Biochemist: The site is a mostly helical face where exposed aromatic and aliphatic side chains lie among arginines and histidines. How does a small protein cover the greasy part while satisfying the polar groups around it?

Structural biologist: That is the problem posed by this target, a response regulatory domain-containing protein from Bacillaceae. All the structures and changes in binding here come from computation, not experiment.

Biochemist: The target sequence is: MDILKIVVADDDASSRILLHHFIRFLPQYKVVGEAISGEEFVRLVLEEKPDIALVDIKMPDLDGMEAVKICKQSLPALQVIFTTGYDEFAVKAFEIAATDYIVKPIERTRLFHALEKARKLIELSRQDHLSIKTKNKRLGIKSHNSILFLPMEDILFVEKESRKTVIHTANERYETTEPLNKMENKLDDYFFKTHRSYIVNLKKIVKIEPAGETYLAHFINSHKVAYISKLKINEVQKKILHIHEFHL

The starting binder, a three-helix miniprotein of 63 residues, is: SDEEWFRIMRTGLRLFTVEEMEEIVREQEELVKKSGGPVRRTIEETLAWAKKILAREKELEAQ

Predicted starting complex, target first:
Amino acid sequence: MDILKIVVADDDASSRILLHHFIRFLPQYKVVGEAISGEEFVRLVLEEKPDIALVDIKMPDLDGMEAVKICKQSLPALQVIFTTGYDEFAVKAFEIAATDYIVKPIERTRLFHALEKARKLIELSRQDHLSIKTKNKRLGIKSHNSILFLPMEDILFVEKESRKTVIHTANERYETTEPLNKMENKLDDYFFKTHRSYIVNLKKIVKIEPAGETYLAHFINSHKVAYISKLKINEVQKKILHIHEFHL
Amino acid sequence: SDEEWFRIMRTGLRLFTVEEMEEIVREQEELVKKSGGPVRRTIEETLAWAKKILAREKELEAQ
């Protein structure tokens, strides 16, 4: 069972004491830090990387909503539960994708339900992330008068051919006018620019052989080849080793 | 409601070992010293209930 990490941000000591008290009896959660100001909260969140933040909207230096916006830039999956002494969460509260809002005084059953809502959203997000990561991601390219969505798993390499970019699978080729460097930004991290004219799927290489001043990458069940420059060969070999270590 | 909270707490406490429950009780006793007024009463109420649960779990382990 994974214990979810909580950071508490509230300048009122009584509120922090109650939150610690209520949470301590819930084995799913652990308070890993407290902050009494918005700036301290931002620092603590970036350091501890919690799963959940319990944040007072009203803090002395930096608005709790502003502090959360800063944190979510680095930790977009952070689940945020705001607390407030009054009904101050009006219009501005809707602009932040908060998990829940609790009006003080904090009722212990309400706190539990807010935390359980956060936990369920975290679990759902982790399932979706794993599903996306293990399922075929698709490359969207503009081709002629249409948009093609190609499974990245099927792509062997991408090459620059004159004014066109060509995406190669085992049996097909697809042309686009989108430049090679734009393709590089859209492709996953196991694609690597091996040559000024080639971006290669390192997971699909079965053989690398010398070819004069360059190297040729070969792919399973395909006669297609891609070039690896002399300057890139050592880095390519290191990256292939890391891919096998992570996926084994 | 209070009844719902105590059911939640009882369920949670059963997931701790006796040693973990003892640590929780000691920690909450120190927290009481830092608290006052209604906050202190809230903590004392829950702590008294937790101590009863802990005592019962100790008896069951001794059998």
């Amino acid at each position: 069972m994974d214990i979810l990490k909580i950071v508490v941000a509230d300048d009122d000591a009584s509120s922090r004491i109650l939150l610690h008290h209520f949470i301590r009896f819930l084995p799913q959660y652990k308070v890993v830090g407290e902050a009494i100001s918005g700036e301290e909260f931002v620092r603590l969140v970036l350091e501890e990387k919690p799963d959940i933040a319990l944040v007072d909207i009203k803090m002395p230096d930096l608005d709790g909503m502003e502090a959360v916006k800063i944190c979510k830039q680095s930790l977009p999956a952070l689940q945020v539960i705001f607390t407030t002494g009054y009904d101050e969460f009006a219009v501005k509260a809707f602009e932040i994708a908060a998990t829940d809002y609790i009006v003080k005084p904090i009722e212990r059953t309400r706190l539990f339900h807010a935390l359980e809502k956060a936990r369920k959203l975290i679990e759902l997000s982790r399932q979706d992330h794993l599903s996306i990561k293990t399922k075929n991601k698709r490359l969207g390219i503009k081709s002629h008068n249409s948009i093609l969505f190609l499974p990245m798993e099927d792509i062997l390499f991408v090459e620059k051919e004159s004014r066109k970019t060509v995406i190669h699978t085992a049996n097909e080729r697809y042309e686009t006018t989108e430049p090679l460097n734009k393709m590089e930004n859209k492709l996953d991290d196991y694609f690597f620019k091996t040559h000024r004219s080639y971006i290669v799927n390192l997971k699909k290489i079965v053989k690398i052989e010398p070819a004069g001043e360059t190297y040729l990458a070969h792919f399973i069940n395909s006669h297609k080849v891609a070039y690896i420059s002399k300057l890139k060969i050592n880095e390519v070999q290191k990256k292939i080793l890391h891919i096998h270590e992570f996926h084994l | 409601s209070d009844e719902e909270w105590f059911r939640i707490m009882r369920t949670g406490l059963r997931l701790f070992t006796v040693e973990e429950m003892e640590e929780i009780v000691r920690e909450q006793e120190e927290l009481v010293k830092k608290s006052g007024g209604p906050v202190r009463r809230t903590i004392e109420e829950t702590l008294a209930w937790a101590k009863k649960i802990l005592a019962r779990e100790k008896e069951l382990e001794a059998q």

What does the first candidate, G12Y+F16Y, do?

Structural biologist: It gives a predicted gain. Binder G12, in helix 1, hardly reaches the target, whereas Y12 lies against the target's L26, Q28 and F112. In the binder's following loop, Y16 keeps the phenylalanine's packing on target F25 and P27 and adds hydrogen bonds to target R24, including its backbone. Filling empty space and adding a hydroxyl could each help, but their shares can't be separated. This becomes the baseline.

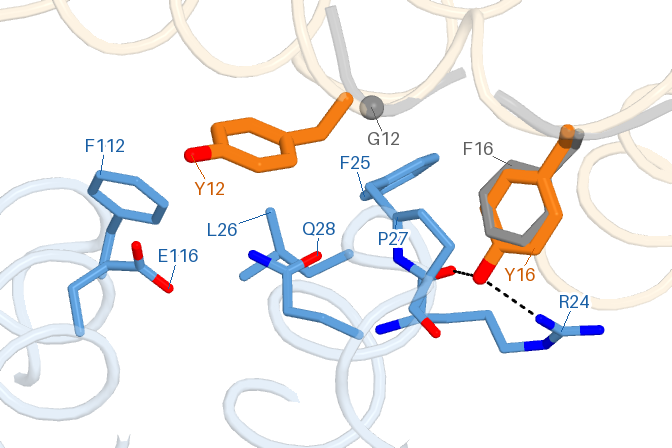
G12Y+F16Y near target R24, F25, L26, P27, Q28 and F112, with old side chains in gray, new ones in orange and target residues in blue. Throughout, dashed lines are the polar contacts of just the one model drawn; the discussion ignores those that don't recur across predictions.

Biochemist: Keeping both tyrosines, what about E4H+I43T?

Structural biologist: Computed binding goes down sharply. In the baseline, binder E4 rests on target T109 and hydrogen-bonds to target H113, while I43, in binder helix 3, packs against target H21. The candidate has no reliable docked structure, so I can't tell whether losing the carboxylate or shrinking the hydrophobe matters more.

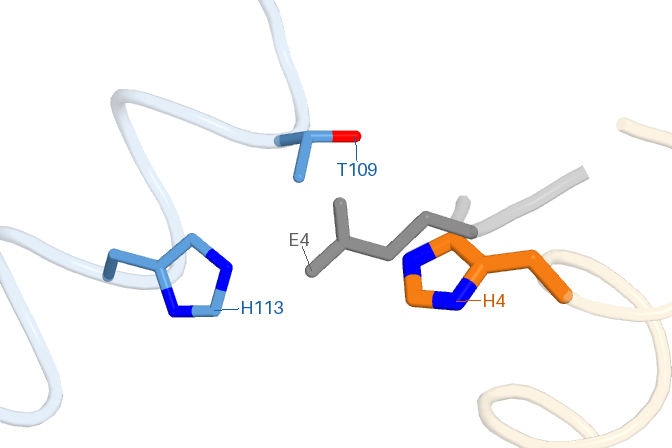
E4H beside target T109 and H113, with the candidate superimposed on the baseline's pose.

Biochemist: And I8M+M9W+L15Y+K34V?

Structural biologist: That is a large predicted loss. Binder residue 8 trades its contact with target F112 for one with R108, and W9 fails to hold the contact M9 makes with target F25. The binder's Y15 still meets target P27, and its residue 34 stays peripheral. Binder D2, E4 and W5 also lose interactions, which suggests that helix 1 sits differently, though no single mutation can be blamed.

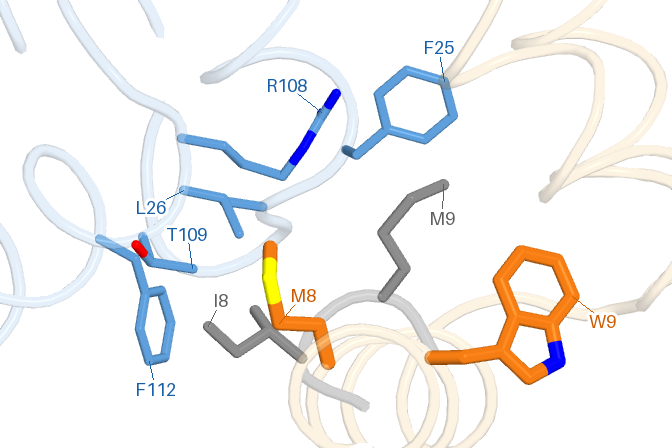
I8M and M9W, shown with target F25, L26, R108, T109 and F112.

Biochemist: How does D2F+Y16R+K34D+E45Y compare?

Structural biologist: It is far inferior by the score. Binder D2 and E45 each form a salt bridge with target R108, and the aromatic replacements give up both. Binder R16 loses the tyrosine's hydrogen bonds and brings a positive charge close to target R24, while D34 only grazes target I17. Binder Y12 picks up contacts with target P27 and Q28, but the poorer charge pairing probably outweighs them.

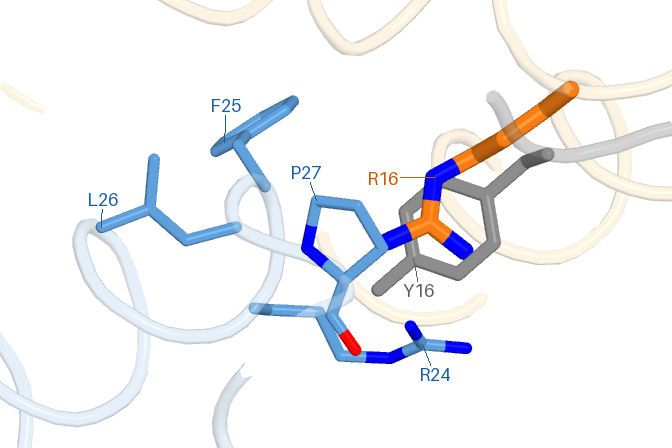
Y16R next to target R24, F25, L26 and P27.

Biochemist: What happens with Q28M alone, in the binder's second helix?

Structural biologist: The candidate is predicted to bind much more weakly. Binder Q28 hydrogen-bonds to target H21. Methionine packs on target H21 and F25 but can't replace that bond, and binder I24 and A50 lose their contacts with F25. My inference is that a long nonpolar side chain here disturbs the packing around the phenylalanine, so the missing bond may be only part of the cost.

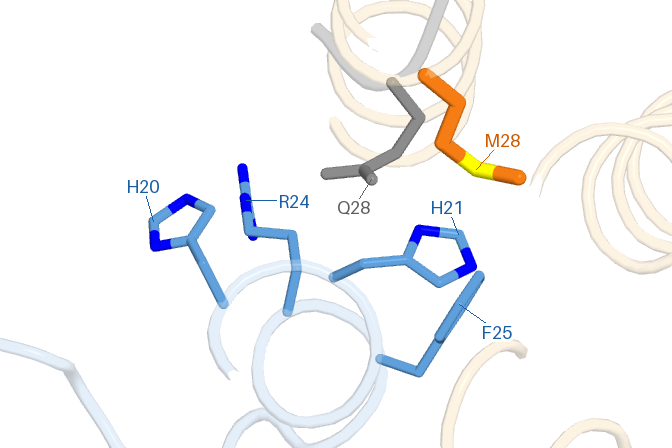
Q28M among target H20, H21, R24 and F25.

Biochemist: Where does D2Y+M9A land?

Structural biologist: Far below the baseline in computed binding. Binder Y2 merely brushes target R108 where aspartate forms a salt bridge, and A9 seems too short to reach target F25. Binder W5 also comes off target F22, although Y12 gains a contact with target P27. Either mutation could account for the drop.

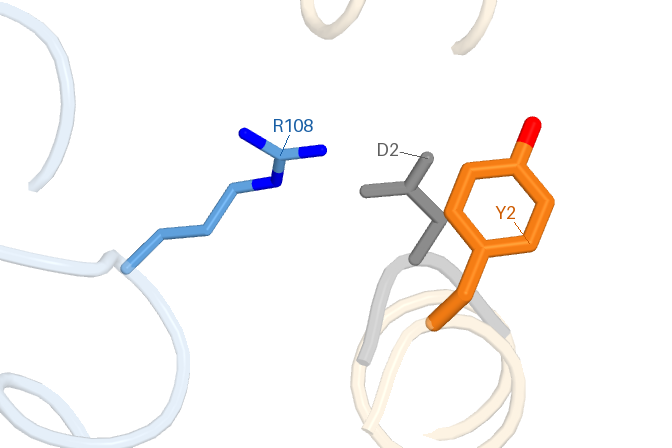
D2Y alongside target R108.

Biochemist: Staying in helix 1, what about E4T+I8W?

Structural biologist: The pair brings a large predicted loss. Binder T4 lacks the glutamate's hydrogen bond to target H113 and scarcely meets T109. Binder W8 still packs on target F112, but Y12 shifts from target L26 to P27, and Y16 loses a hydrogen bond to target R24. The bulky indole may displace its neighbors, though its effect is entangled with the loss of the acid.

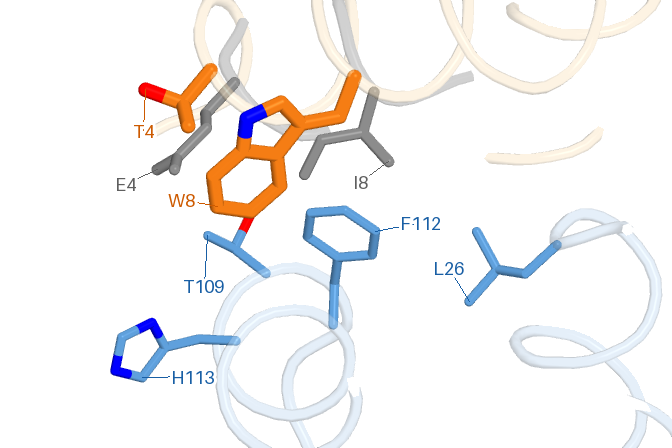
E4T+I8W facing target L26, T109, F112 and H113.

Biochemist: What does T46L do in helix 3?

Structural biologist: Computed binding falls steeply. In the baseline, binder T46 packs on target H21 and F25 and hydrogen-bonds to target R108. Leucine keeps the packing but has nothing to offer the arginine. Binder Y16 again loses a bond to target R24, while Y12 gains target P27. I infer that this position needs a polar partner for its neighbors more than extra hydrophobic surface.

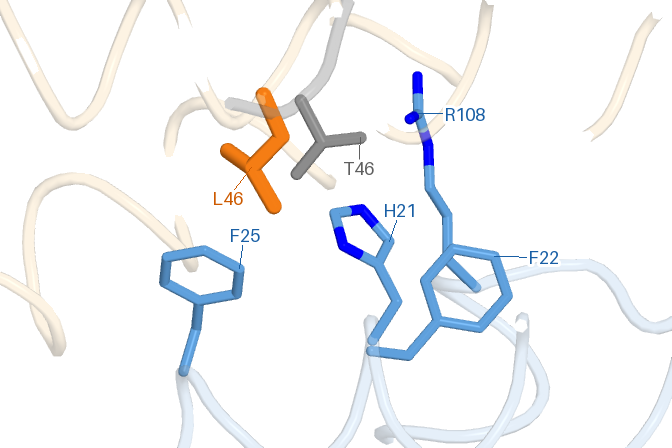
T46L surrounded by target H21, F22, F25 and R108.

Biochemist: And V39Y+T46Y?

Structural biologist: This one is also far inferior by the score. Binder V39 normally sits against target S14 and L18, so both mutations put large rings where small side chains already touch the target. Crowding is plausible, but the modelled complex is too uncertain to show it.

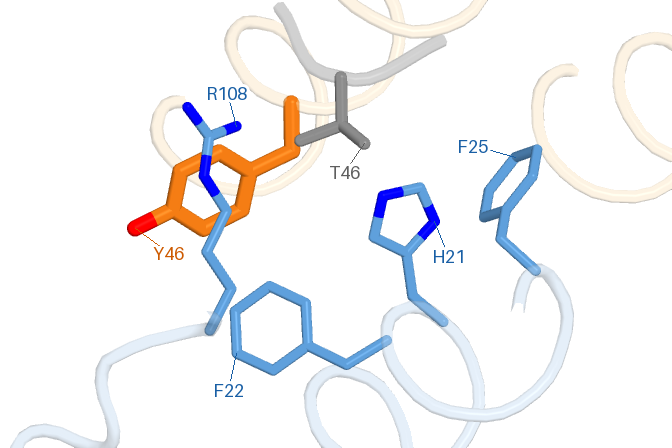
T46Y with target H21, F22, F25 and R108.

Biochemist: How about I8V+Y12F+E27N+I43S?

Structural biologist: It is predicted to bind far more weakly. The mutations trim the binder side chains that meet target F112 and H21, remove the hydroxyl of binder Y12, and take away the charge with which binder E27 pairs with target R24. No trustworthy pose emerges, so the individual costs are unknown.

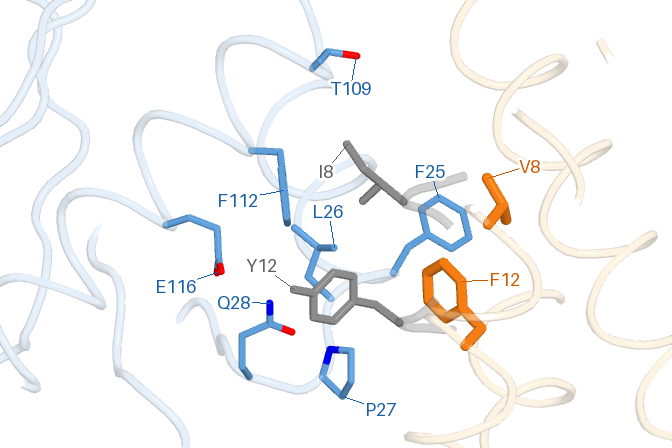
I8V and Y12F overlaid on the baseline's pose, near target F25, L26, P27, Q28 and F112.

Biochemist: What does S1K change at the binder's N terminus?

Structural biologist: Predicted binding is essentially unchanged. The backbone of binder S1 hydrogen-bonds to target T109, whereas K1 makes only a glancing contact. That bond seems to be worth little, as one might expect at a flexible chain end. The baseline keeps its serine.

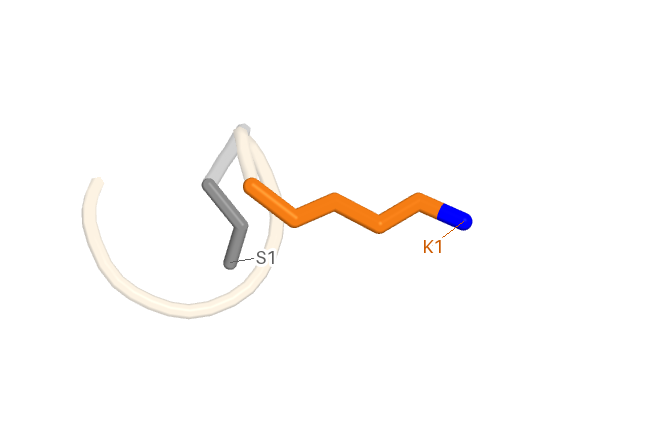
S1K, with no target residue near enough to be drawn.

Biochemist: And a lysine in helix 2, E27K?

Structural biologist: There the predicted loss is large. Binder E27 forms a salt bridge with target R24, while lysine makes no lasting contact with the target. Binder W5 also loses target F22. Since this mutation stands alone, it argues for an acid opposite the arginine, though it can't separate a lost attraction from a new repulsion.

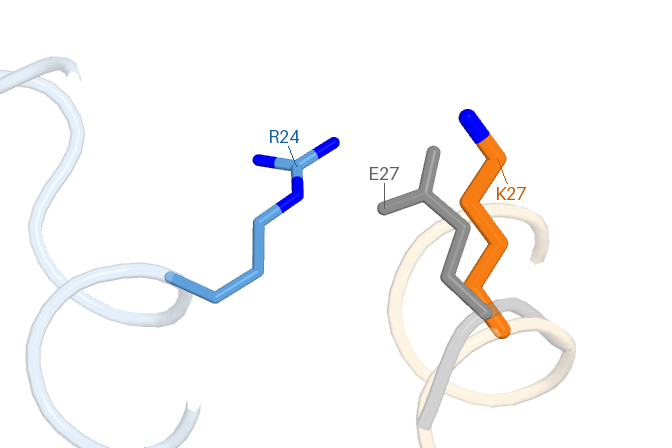
E27K opposite target R24.

Biochemist: How does L15P+I24V+V39I+I43F fare?

Structural biologist: Computed binding goes down a long way. In the baseline, binder L15 covers target P27, and binder I24 lies on target R24 and F25. The binder's V39 and I43 meet target L18 and H21, respectively. Proline could distort the end of helix 1, and the other mutations resize existing contacts, but without a dependable structure these are guesses.

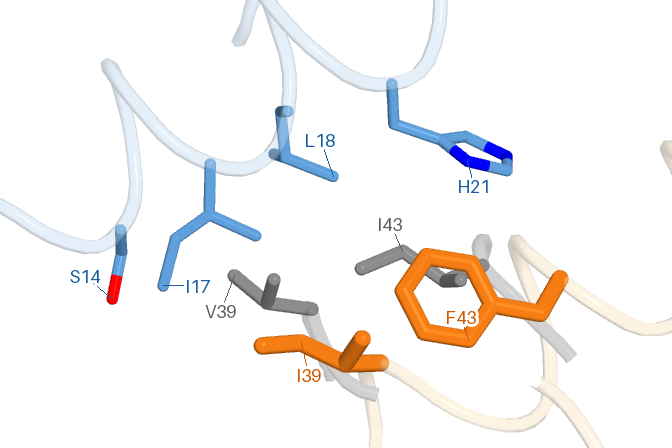
V39I and I43F by target S14, I17, L18 and H21.

Biochemist: What about T46D?

Structural biologist: It is superior by the score. Binder D46 still packs on target H21 and F25, but it now hydrogen-bonds to H21, and it both packs against R108 and forms a salt bridge with it, where threonine offers a hydrogen bond. Binder A50 loses its contact with target F25. Taken with the leucine result, this suggests that a compact carboxylate suits the space between histidine and arginine. D46 joins the baseline.

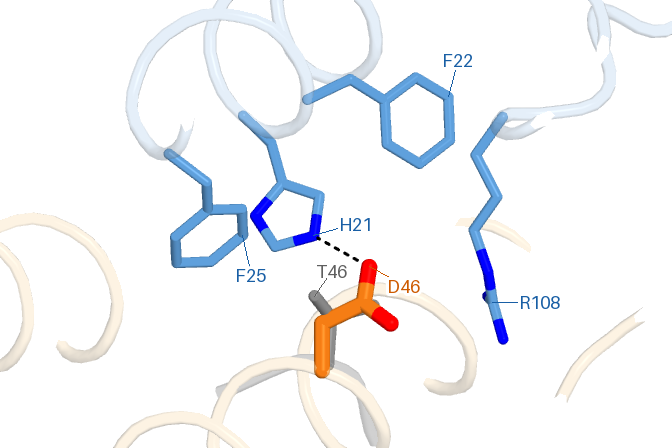
T46D amid target H21, F22, F25 and R108.

Biochemist: On that background, what does S1G+Q28T+S35T+E61A do?

Structural biologist: It yields a predicted gain and becomes the baseline. Binder G1 makes a backbone hydrogen bond to target T109, which serine hardly touches in the preceding baseline. T35, in a binder loop, adds packing on target I17, and binder residue 61 stays off the interface. Binder T28 gives up the glutamine's bond to target H21 and most of its packing. Binder D46 loses its packing on target R108 but keeps the salt bridge.

So the glutamine's bond is dispensable here, perhaps because D46 now serves the histidine, and threonine may avoid the disturbance seen with methionine. The contacts don't reveal which mutation drives the gain.

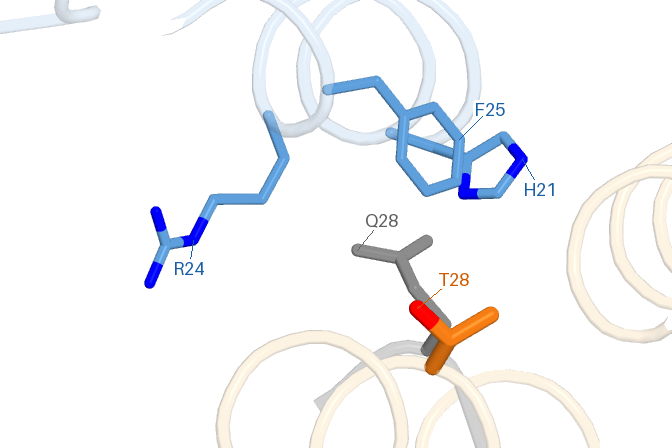
Q28T close to target H21, R24 and F25.

Biochemist: Which design is best overall?

Structural biologist: That one, which carries S1G+G12Y+F16Y+Q28T+S35T+T46D+E61A. It is predicted to bind far more tightly than the starting design, and its interface is modelled with confidence. Its sequence is: GDEEWFRIMRTYLRLYTVEEMEEIVRETEELVKKTGGPVRRTIEEDLAWAKKILAREKELAAQ

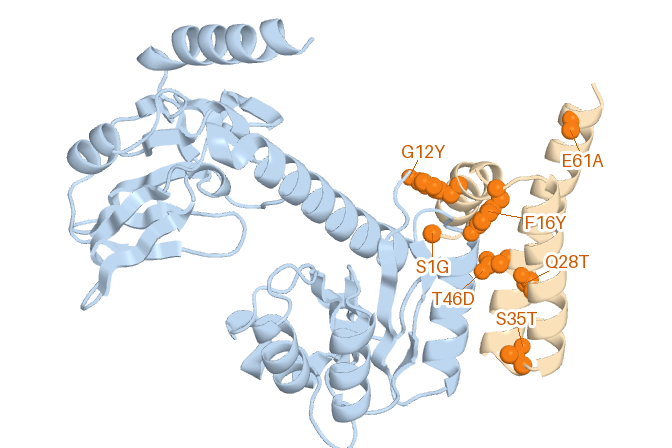
The whole final complex, with the target in pale blue, the binder in pale orange and side chains that differ from the start as orange spheres.

Biochemist: What does this target want from a binder, then?

Structural biologist: The predictions favor a hydrophobic center with well-placed acids around it. Binder W5, I8, M9, L13 and I24 cover target F22, F25 and F112, while the binder's L31, V39, T42 and I43 cover target I17, L18 and H21. Tyrosines at binder positions 12 and 16, tested as a pair, extend the interface over the target's loop and add hydrogen bonds to its R24.

Acids are favored at binder positions 2, 45 and 46 for target R108, at 27 for target R24, and at 4 for target H113. Single mutations support 27 and 46 most directly; the rest rely on contacts and combined changes.

The predictions disfavor positive charge facing target R24, leucine at binder position 46 and methionine at 28. Candidates that resize the hydrophobes at binder positions 8, 9, 39 or 43 all fare poorly, though always with other mutations present, so the cautious choice is to keep those shapes.